# Two Helices Against an Acidic, Greasy Surface: A Binder Design Study

How does a small protein hold a surface that is both charged and greasy? The site considered here mixes acidic side chains, which call for positive charge, with leucines, alanines and a proline, which call for snug nonpolar contact. It also offers a tyrosine and exposed loop backbone, which can take part in hydrogen bonds. A binder has to answer all of these at once, and a side chain that suits one neighbor may offend the next.

The target is a phosphoesterase from Bacillota, a protein of the broad family that cleaves phosphoester bonds. The binder is an 87-residue miniprotein, and its two long helices supply every position changed below.

Target sequence: MKVLIVSDTHGKENTLDEVLLRETPFDVLIHCGDVEGQEDYLEAALDCPAYIVAGNNDFFSDLDRELEIDLAGTKVLITHGHNYGVSLDPAELIDEAASRGISVVFFGHTHKPVILRRGNITAVNPGSLSYPRQEGRTPSYAVLDIDRQGKFHFKIKYMTA

Starting binder sequence: NRFIRKLRRFIRRLQRFIELAEEAIEEEEEYEREEAGEEEEEEDEEDENGEMTREERRERRRRLERLVRRLERAIRIARVALYLHHQ

This is the structural model for those sequences.
């Protein structure tokens, strides 16, 4: 199973469309927030499930602020993260996931890609396709491969010129 | 009219995405023609070298073709909405 994870696209079209094509085929899309009106486009374009949460700039949308989903038997939390102070430290978000018995968390907001492992919990931020803030400022996203044994393999990928 | 402008922009985005997807389909077709020119006697026992297998490339092409059909349907629906709005 292949999962494409993007975040903080802020309504910009070109890089998102390139990633969708580059990573086809994939089985699930996860969008960690600040989608800013692209949710209808993603629903129309994709032939697979899309799990999209509201970010801090999606105030007037009908999107859920958080989603808990099942990926191949694993409970996963999807949140933009702004309500957990992830700009300072994702520790509060990781503690919240632990309290719910959740081992995988996808978040956004910081515009900086990261894969963090603490105990049995993995927290992944794909970064931003539109406004990257890490050094180098290259648009980024994440890919999750779930193998036949159900093991999760995460990778941050970059849109280099 | 704001509704008309938004719907036309939506159609143009879908059209551009179709063009990109069709280019990707053409690249897969060229790969398949080059593979078909090789006389391979191997049955469907795959070389597991970590690169995309022949079967994986066929799946990619099928998914891209399905994507194009969905986008074309979405454009047809949007064009009907534009036509009815002008009535």
């Amino acid at each position: 199973m292949k999962v494409l994870i993007v975040s903080d696209t802020h309504g910009k079209e070109n890089t998102l469309d390139e990633v969708l094509l580059r990573e086809t085929p994939f089985d699930v899309l996860i969008h960690c927030g600040d989608v800013e009106g692209q949710e209808d486009y993603l629903e129309a374009a994709l032939d697979c499930p899309a799990y999209i949460v509201a970010g801090n700039n999606d105030f007037f949308s009908d999107l859920d602020r958080e989603l808990e989903i099942d990926l191949a038997g694993t409970k996963v939390l999807i949140t933009h993260g702004h309500n957990y102070g992830v700009s300072l430290d994702p520790a509060e978000l990781i503690d919240e996931a632990a309290s719910r018995g959740i081992s995988v968390v996808f978040f956004g907001h910081t515009h900086k890609p990261v894969i963090l492992r603490r105990g049995n919990i993995t927290a992944v931020n794909p970064g931003s396709l539109s406004y990257p803030r890490q050094e180098g400022r290259t648009p980024s996203y994440a890919v999750l491969d779930i193998d036949r044994q159900g093991k999760f393999h995460f990778k941050i990928k970059y849109m280099t010129a | 009219n704001r509704f008309i402008r938004k719907l036309r922009r939506f159609i143009r985005r879908l059209q551009r995405f179709i063009e990109l997807a069709e280019e990707a389909i053409e690249e897969e077709e060229e790969y398949e023609r080059e593979e078909a020119g090789e006389e391979e006697e191997e049955e469907d026992e795959e070389d597991e070298n970590g690169e995309m297998t022949r079967e994986e490339r066929r799946e990619r092409r099928r998914r891209l073709e399905r994507l194009v059909r969905r986008l074309e349907r979405a454009i047809r629906i949007a064009r009907v909405a534009l036509y009815l709005h002008h009535q």

On the target, the site gathers Glu13, Asp17, Leu20, Leu21, Arg22, Asp40, Tyr41, Ala44 and Ala45 from helices, and Thr24, Pro25, Leu46 and Asp47 from loops. No laboratory binding data enter this account: every structure and every effect is computed.

Each mutant is compared with the baseline, the best design so far, and replaces it only when the calculation ranks it higher.

## Along helix 2

What happens when leucine 14 to methionine, in the binder's helix 1, is combined with arginine 60 to glutamate, in helix 2? The baseline is the starting design, whose modelled placement on the target is too uncertain to assign contacts to either residue. The double mutant is a poorer predicted binder, so the baseline stays. Its own placement is equally uncertain. One plausible reason is that glutamate puts negative charge near an already acidic site, but the two swaps are not separated.

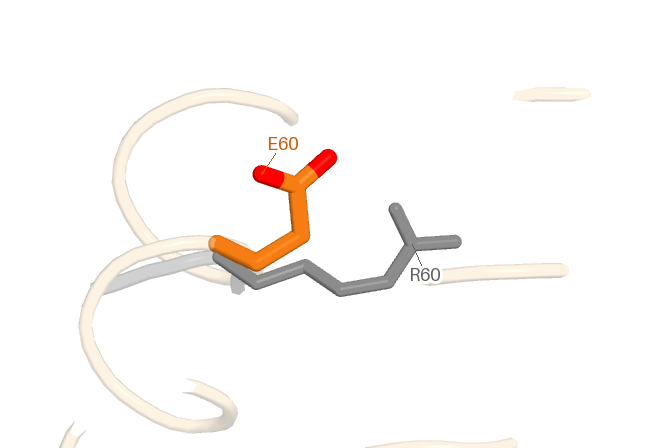
Arginine 60 to glutamate, with the old side chain in gray and the new one in orange; target residues are colored blue in these views, but none is close enough to be drawn here. Here and below, any dashes link polar atoms that lie close in one sampled model; the text goes by what most predictions agree on, which may be fewer bonds.

What does arginine 70 to methionine do, further along helix 2? The arginine has no contacts that can be trusted, because the baseline is unchanged. This single swap scores below the baseline and is not kept. Methionine's contacts are no clearer. It is nonpolar where arginine is charged and can form hydrogen bonds, so lost polarity may be the cost.

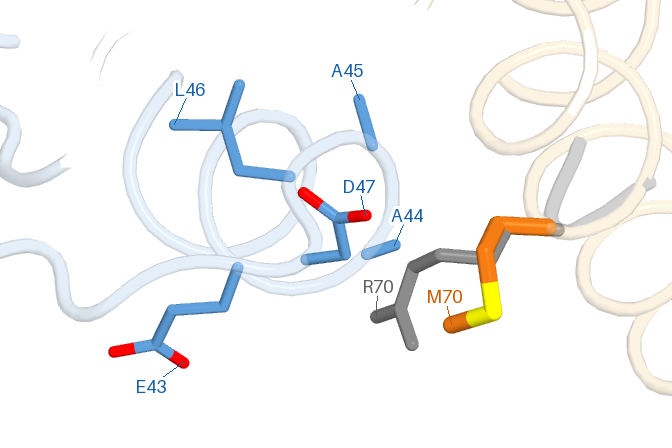
Arginine 70 to methionine, with the target's Glu43, Ala44, Ala45, Leu46 and Asp47.

Can the binder exchange charge for size, with arginine 13 to alanine in helix 1 and leucine 67 to phenylalanine in helix 2? Neither original residue has a reliable contact. The pair is predicted to impair binding, and the baseline carries on. The new side chains cannot be placed with confidence either. Alanine gives up a positive charge that an acidic surface could use, which may matter, though the phenylalanine could equally be at fault.

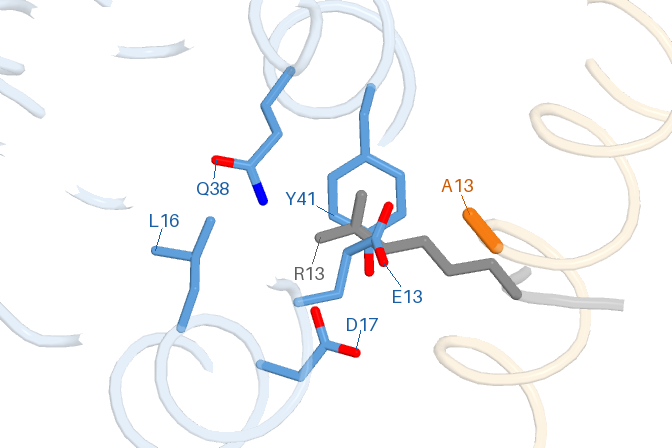
Arginine 13 to alanine, with the target's Glu13, Leu16, Asp17, Gln38 and Tyr41.

Is a greasier helix 2 an advantage, with leucine 64 to phenylalanine and arginine 70 to isoleucine? Again, the old residues have no dependable contacts. The combination is disfavored by the calculation and is set aside. No clear contacts appear in the mutant. Position 70 has now lost its polar group twice, each time with a poorer prediction, but here the larger side chain at 64 clouds the comparison.

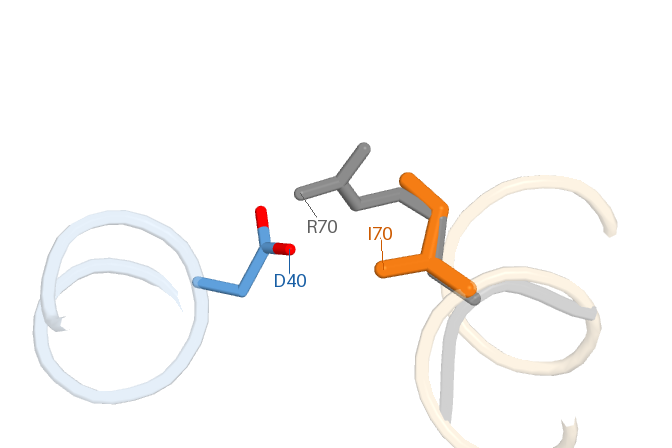
Arginine 70 to isoleucine, with the old binder laid onto the new pose and the target's Asp40 drawn.

## The face of helix 1

How much does an aromatic side chain matter in the middle of helix 1? This mutant joins phenylalanine 17 to serine with arginine 66 to methionine in helix 2, and neither old residue has an assignable contact. The mutant scores below the baseline, which remains in place. The new residues have no clear contacts to offer. Serine is small and polar, so it gives up most of the nonpolar surface of phenylalanine. That is a likely cost, although the lost arginine may share the blame.

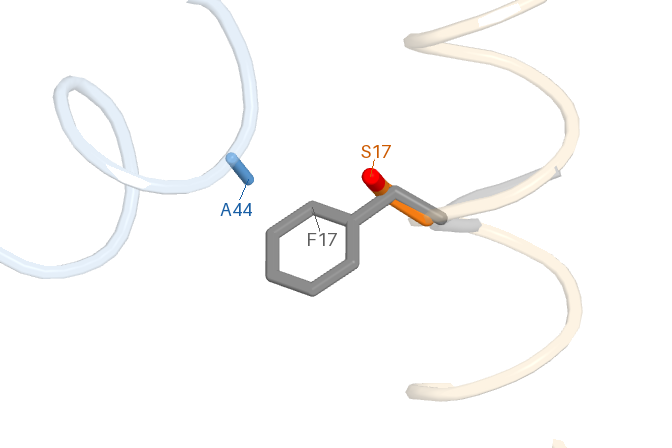
Phenylalanine 17 to serine, with the old binder laid onto the new pose and the target's Ala44 drawn.

What if position 17 keeps a ring but gains polarity, through phenylalanine 17 to histidine alone? The starting phenylalanine still has no settled partner. The swap is computed to be unfavorable, and phenylalanine stays. The model gives histidine no settled partner either. Since a ring is retained, the likelier problem is its polarity: an aromatic shape alone does not seem to be enough here.

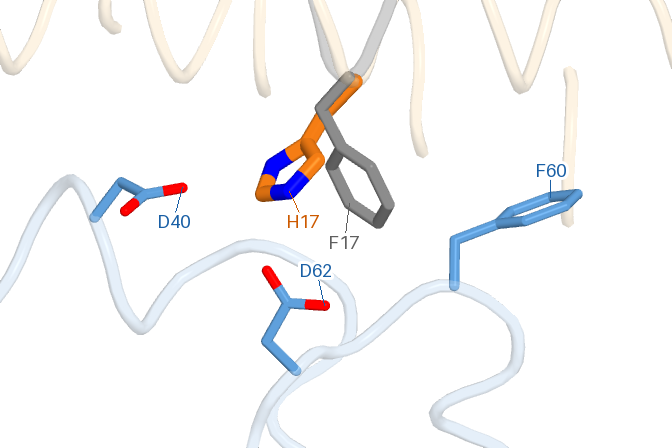
Phenylalanine 17 to histidine, with the target's Asp40, Phe60 and Asp62.

Can two arginines become rings, with arginine 13 to histidine in helix 1 and arginine 60 to tyrosine in helix 2? Neither arginine can be tied to a particular target residue. The double mutant is predicted to be about neutral, and with no gain to carry forward, the baseline holds. The contacts remain uncertain and do not explain the tie. Both new side chains can still form hydrogen bonds, which may soften the loss of arginine, but two opposing effects could also cancel.

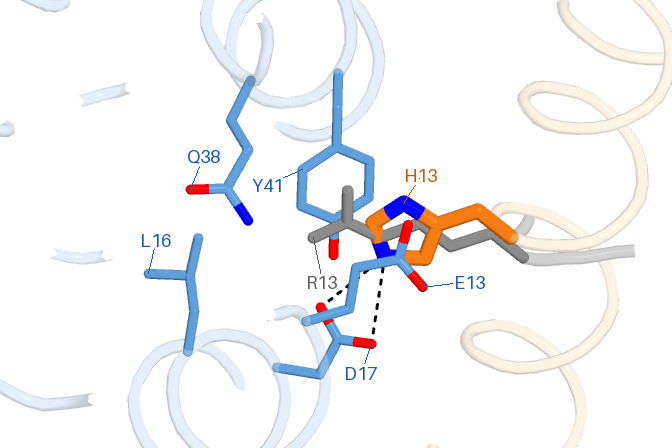
Arginine 13 to histidine, with the target's Glu13, Leu16, Asp17, Gln38 and Tyr41.

Does position 13 accept a different positive charge when the helix also gains bulk? The swaps are arginine 13 to lysine and alanine 21 to phenylalanine, both in helix 1, and the old residues have no trustworthy contacts. Binding is predicted to be impaired, so neither is adopted. The new contacts are just as unclear. Lysine preserves the charge, so the much larger side chain at 21 may be what fits badly, but this mutant alone cannot settle it.

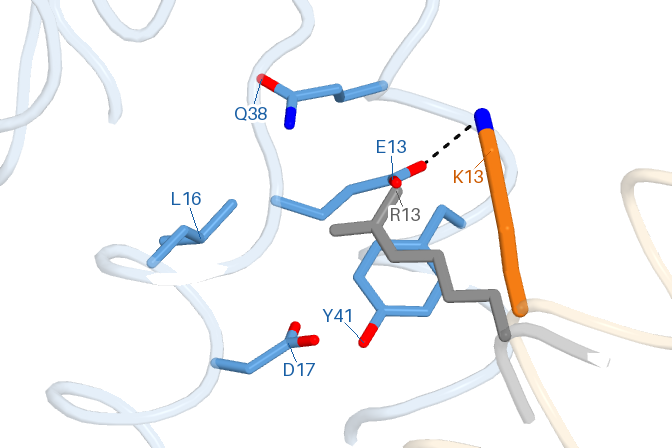
Arginine 13 to lysine, with the target's Glu13, Leu16, Asp17, Gln38 and Tyr41.

## Both helices together

What does a ring at position 70 do, when arginine 70 to histidine is paired with isoleucine 4 to valine near the start of helix 1? Both old residues lack confident contacts. The mutant is strongly favored by the calculation and becomes the new baseline, carrying both swaps. Now contacts can be read: the side chain of His70 hydrogen-bonds to the backbone of the target's Ala44 and Leu46 and lies against Leu46 and Asp47. Val4 has no lasting contact with the target. Histidine's mix of polar and nonpolar character probably suits this edge, though the two swaps are not tested apart.

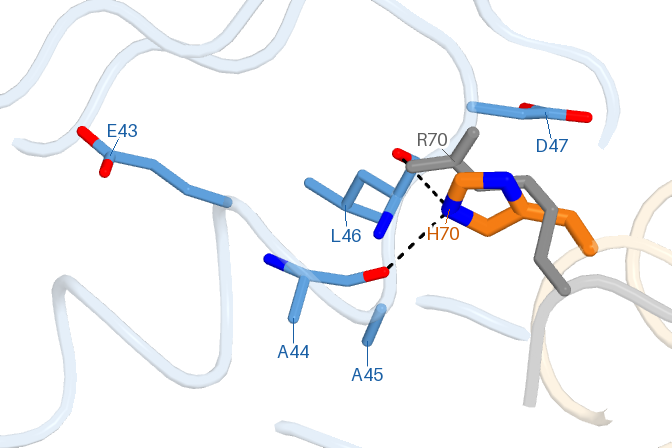
Arginine 70 to histidine, with the target's Glu43, Ala44, Ala45, Leu46 and Asp47.

Would a histidine also serve at position 60? In the new baseline, the Arg60 side chain hydrogen-bonds to the backbone of the target's Leu21 and Thr24 and rests against Pro25. Arginine 60 to histidine, made alone, scores far below that baseline and is rejected. His60 keeps both hydrogen bonds but shifts its packing from Pro25 to Thr24. Meanwhile, the binder's Arg63 loses its contacts with Phe26 and Asp47, and Arg66 loses its salt bridge with Asp47. The damage thus seems to lie more in those lost neighboring contacts than in histidine's own.

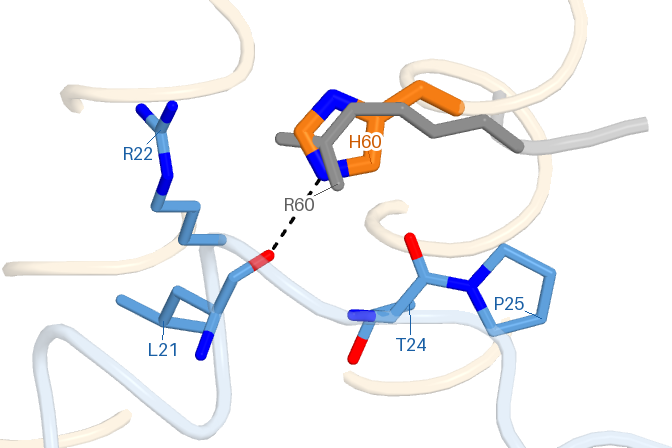
Arginine 60 to histidine, with the target's Leu21, Arg22, Thr24 and Pro25.

Can the small residues near the target's helices grow? This mutant has alanine 21 to glutamate in helix 1 and alanine 74 to valine in helix 2. The alanines only graze the target, at Leu21 and Ala44 respectively. Together, the swaps make a far poorer predicted binder, and the baseline keeps its alanines. The new residues graze the same two partners, but the binder's Phe17 and Leu20 lose their packing against the target's Leu21, and Arg66 loses its salt bridge with Asp47. A charged glutamate beside a leucine is a plausible irritant, but valine's share is unknown.

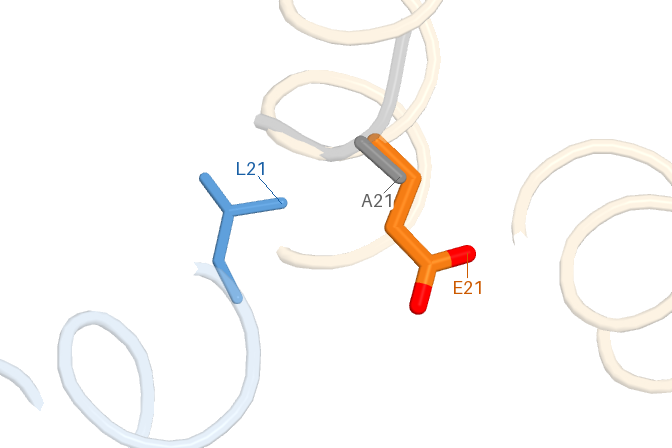
Alanine 21 to glutamate, with the target's Leu21.

## Charged and polar contacts

Is it the arginine or simply the positive charge that counts at positions 9 and 16 of helix 1? Both arginines form salt bridges with the target's Glu13, and both become lysine here. The result is predicted to be nearly unchanged, so the baseline is retained. Lys9 makes only slight contact with Glu13, while Lys16 hydrogen-bonds to the target's Asn14. Preserved positive charge probably explains why the swaps cost so little, even as the specific contacts change.

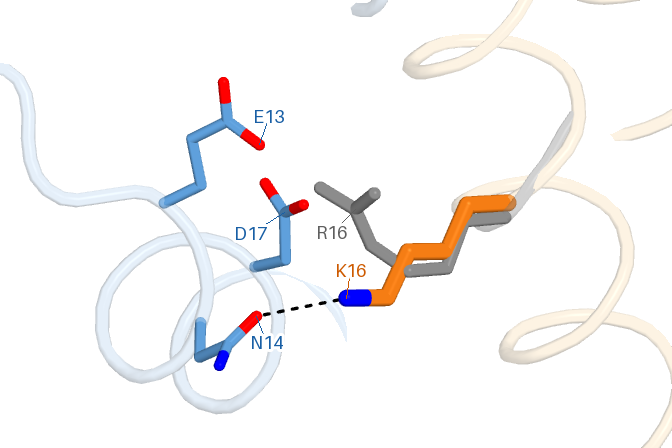
Arginine 16 to lysine, with the target's Glu13, Asn14 and Asp17.

What becomes of helix 2 if two of its polar anchors change at once, through arginine 63 to asparagine and histidine 70 to valine? Arg63 lies against the target's Pro25, hydrogen-bonds to the backbone of Phe26 and forms a salt bridge with Asp47. His70 makes the hydrogen bonds and packing described above. The double mutant is strongly disfavored by the calculation and is dropped. Its placement on the target becomes uncertain, so no new contacts can be credited. Asparagine is shorter and uncharged, and valine cannot replace histidine's side-chain hydrogen bonds; either loss, or both, could be responsible.

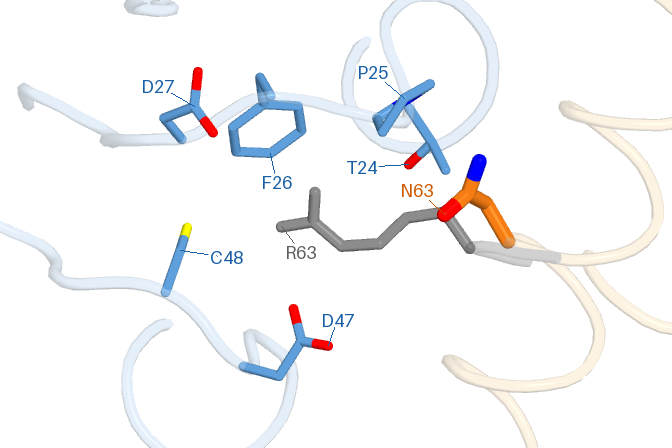
Arginine 63 to asparagine, with the target's Thr24, Pro25, Phe26, Asp27, Asp47 and Cys48.

## Nonpolar contacts between the helices and the target

Can a greasy residue take over at position 9 while one at 67 changes shape? The swaps are arginine 9 to leucine and leucine 67 to isoleucine. Arg9 has its salt bridge with the target's Glu13, and Leu67 lightly meets Leu21, Ala45 and Asp47. The pair is predicted to impair binding severely, leaving the baseline as it was. Leu9 finds no lasting partner, and Ile67 trades Leu21 for Thr24. The binder's Leu14 and His70 also lose their packing on Ala45 and Leu46. The missing charge opposite Glu13 is a reasonable suspect, but the swap at 67 cannot be cleared.

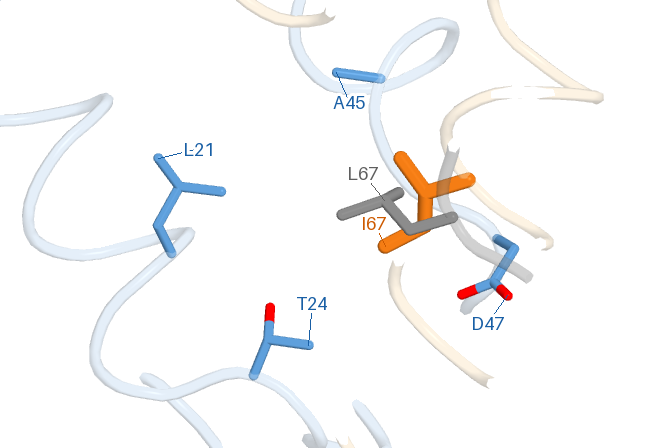
Leucine 67 to isoleucine, with the target's Leu21, Thr24, Ala45 and Asp47.

Does position 10 of helix 1 need its ring? Phe10 lies against the target's Tyr41 and Ala44, and phenylalanine 10 to leucine is the only swap. This mutant is a better predicted binder and becomes the baseline. Leu10 keeps Tyr41 but not Ala44, which the binder's Leu14 now covers, while Phe17 gains Tyr41. Leu20 loses its contact with Leu21. The smaller side chain may leave room for its neighbors to settle closer.

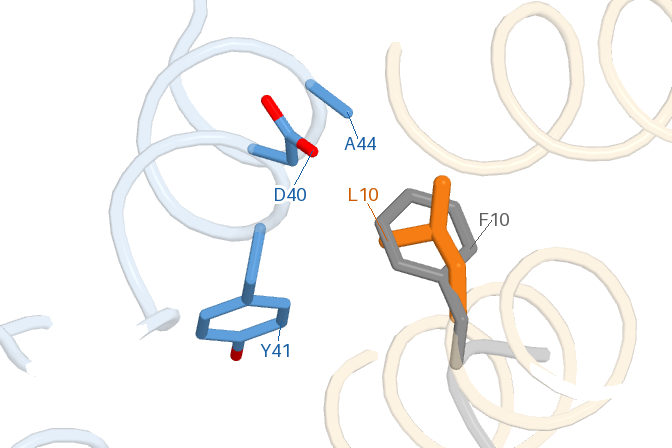
Phenylalanine 10 to leucine, with the target's Asp40, Tyr41 and Ala44.

What if a nonpolar residue of helix 2 turns small and polar, by leucine 64 to serine? Leu64 packs against the target's Thr24. The single swap scores far below the baseline and is discarded. Ser64 makes only a slight contact with Leu21, and Arg60 loses its hydrogen bonds to Leu21 and Thr24 and its packing on Pro25. There are gains in helix 1: Leu10 reaches Ala44, Arg13 hydrogen-bonds to Tyr41, and Leu20 meets Asp17. These evidently do not compensate, probably because serine offers too little nonpolar surface.

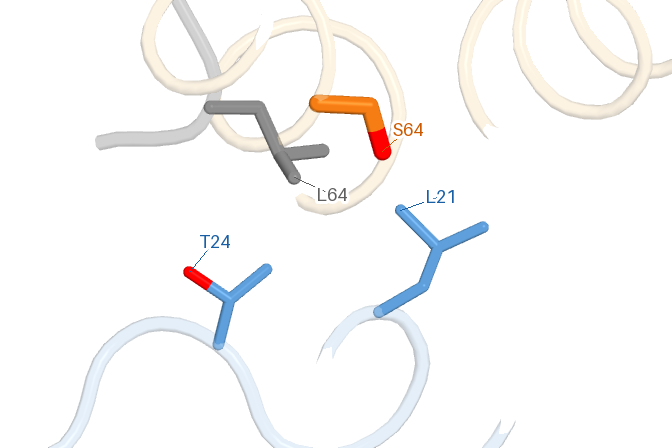
Leucine 64 to serine, with the target's Leu21 and Thr24.

## The Thr24–Pro25 loop

How does the loop respond when arginine 60 to histidine returns, now with arginine 63 to glycine? Arg60 hydrogen-bonds to the backbone of the target's Leu21 and Thr24 and packs on Pro25. Arg63 also packs on Pro25 and hydrogen-bonds to the backbone of Phe26. The pair is computed to be favorable and both swaps join the baseline. His60 now packs against Arg22 and keeps the hydrogen bond to Thr24, while Gly63 only skims Thr24 and Pro25. Helix 1 shows the same three gains seen with Ser64, so they cannot by themselves explain the result. Removing Arg63's bulk may let histidine fit, but glycine alone is untested, and Leu10 is also new since histidine was first tried.

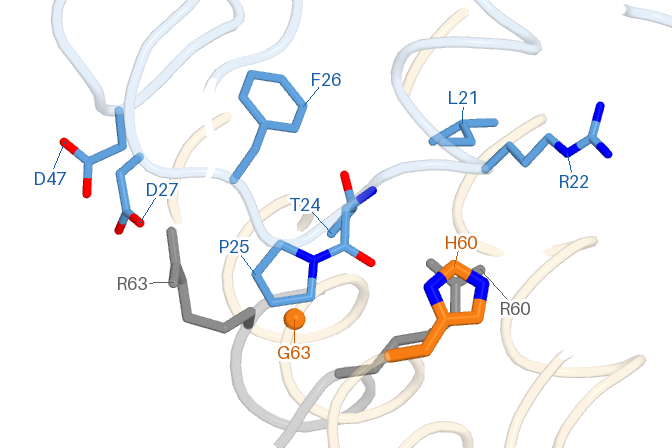
Arginine 60 to histidine with arginine 63 to glycine, with the target's Leu21, Arg22, Thr24, Pro25, Phe26, Asp27 and Asp47.

That last mutant is the overall best. It carries valine 4, leucine 10, histidine 60, glycine 63 and histidine 70, is predicted to bind far better than the starting design, and has a confident modelled interface.

Final binder sequence: NRFVRKLRRLIRRLQRFIELAEEAIEEEEEYEREEAGEEEEEEDEEDENGEMTREERREHRRGLERLVRHLERAIRIARVALYLHHQ

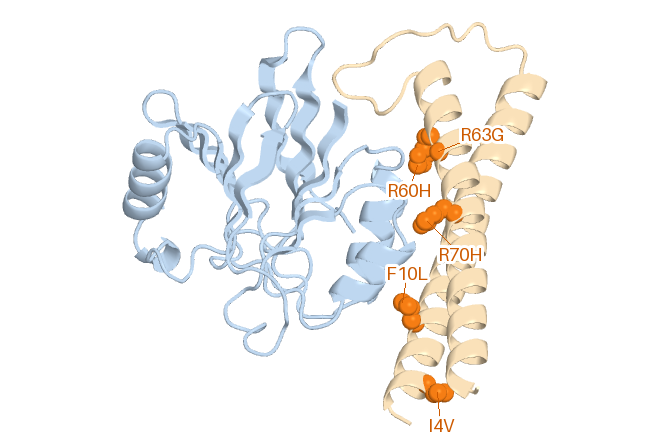
The whole final complex, with the target in pale blue, the binder in pale orange, and the side chains that differ from the start as orange spheres.

## What this target wants from a binder

Which positions carry the predicted interface? In helix 1, Leu10, Leu14 and Phe17 cover the target's Tyr41 and its neighboring alanines, and Phe17 also reaches Leu20 and Leu21. The predictions favor leucine over phenylalanine at 10, and phenylalanine over histidine at 17. Serine at 17 also does poorly, though alongside another swap.

Where does charge belong? The modelled salt bridges pair Lys6 with the target's Asp40, Arg13 with Glu13 and Asp17, and Arg16 with Glu13. Lysines at 9 and 16 together are tolerated, whereas leucine at 9 appears in a much poorer pair. At 13, the evidence is mixed: histidine appears in a neutral pair, alanine and lysine in poorer ones.

What does helix 2 need? Position 70 favors histidine, which joins hydrogen bonds to the backbone of Ala44 and Leu46 with packing nearby. Methionine alone does worse than the original arginine, and isoleucine and valine appear only in poorer combinations. Position 64 wants a nonpolar side chain such as leucine, not serine. Positions 60 and 63 are best treated as a pair: histidine with glycine is favored, but histidine beside Arg63 was strongly disfavored in the earlier baseline.

What is best avoided? The predictions warn against trading nonpolar contacts for small polar groups, and against losing the hydrogen-bonding side chain at 70. They also advise caution with larger residues at 21, where phenylalanine and glutamate both appear in poorer mutants, though never alone.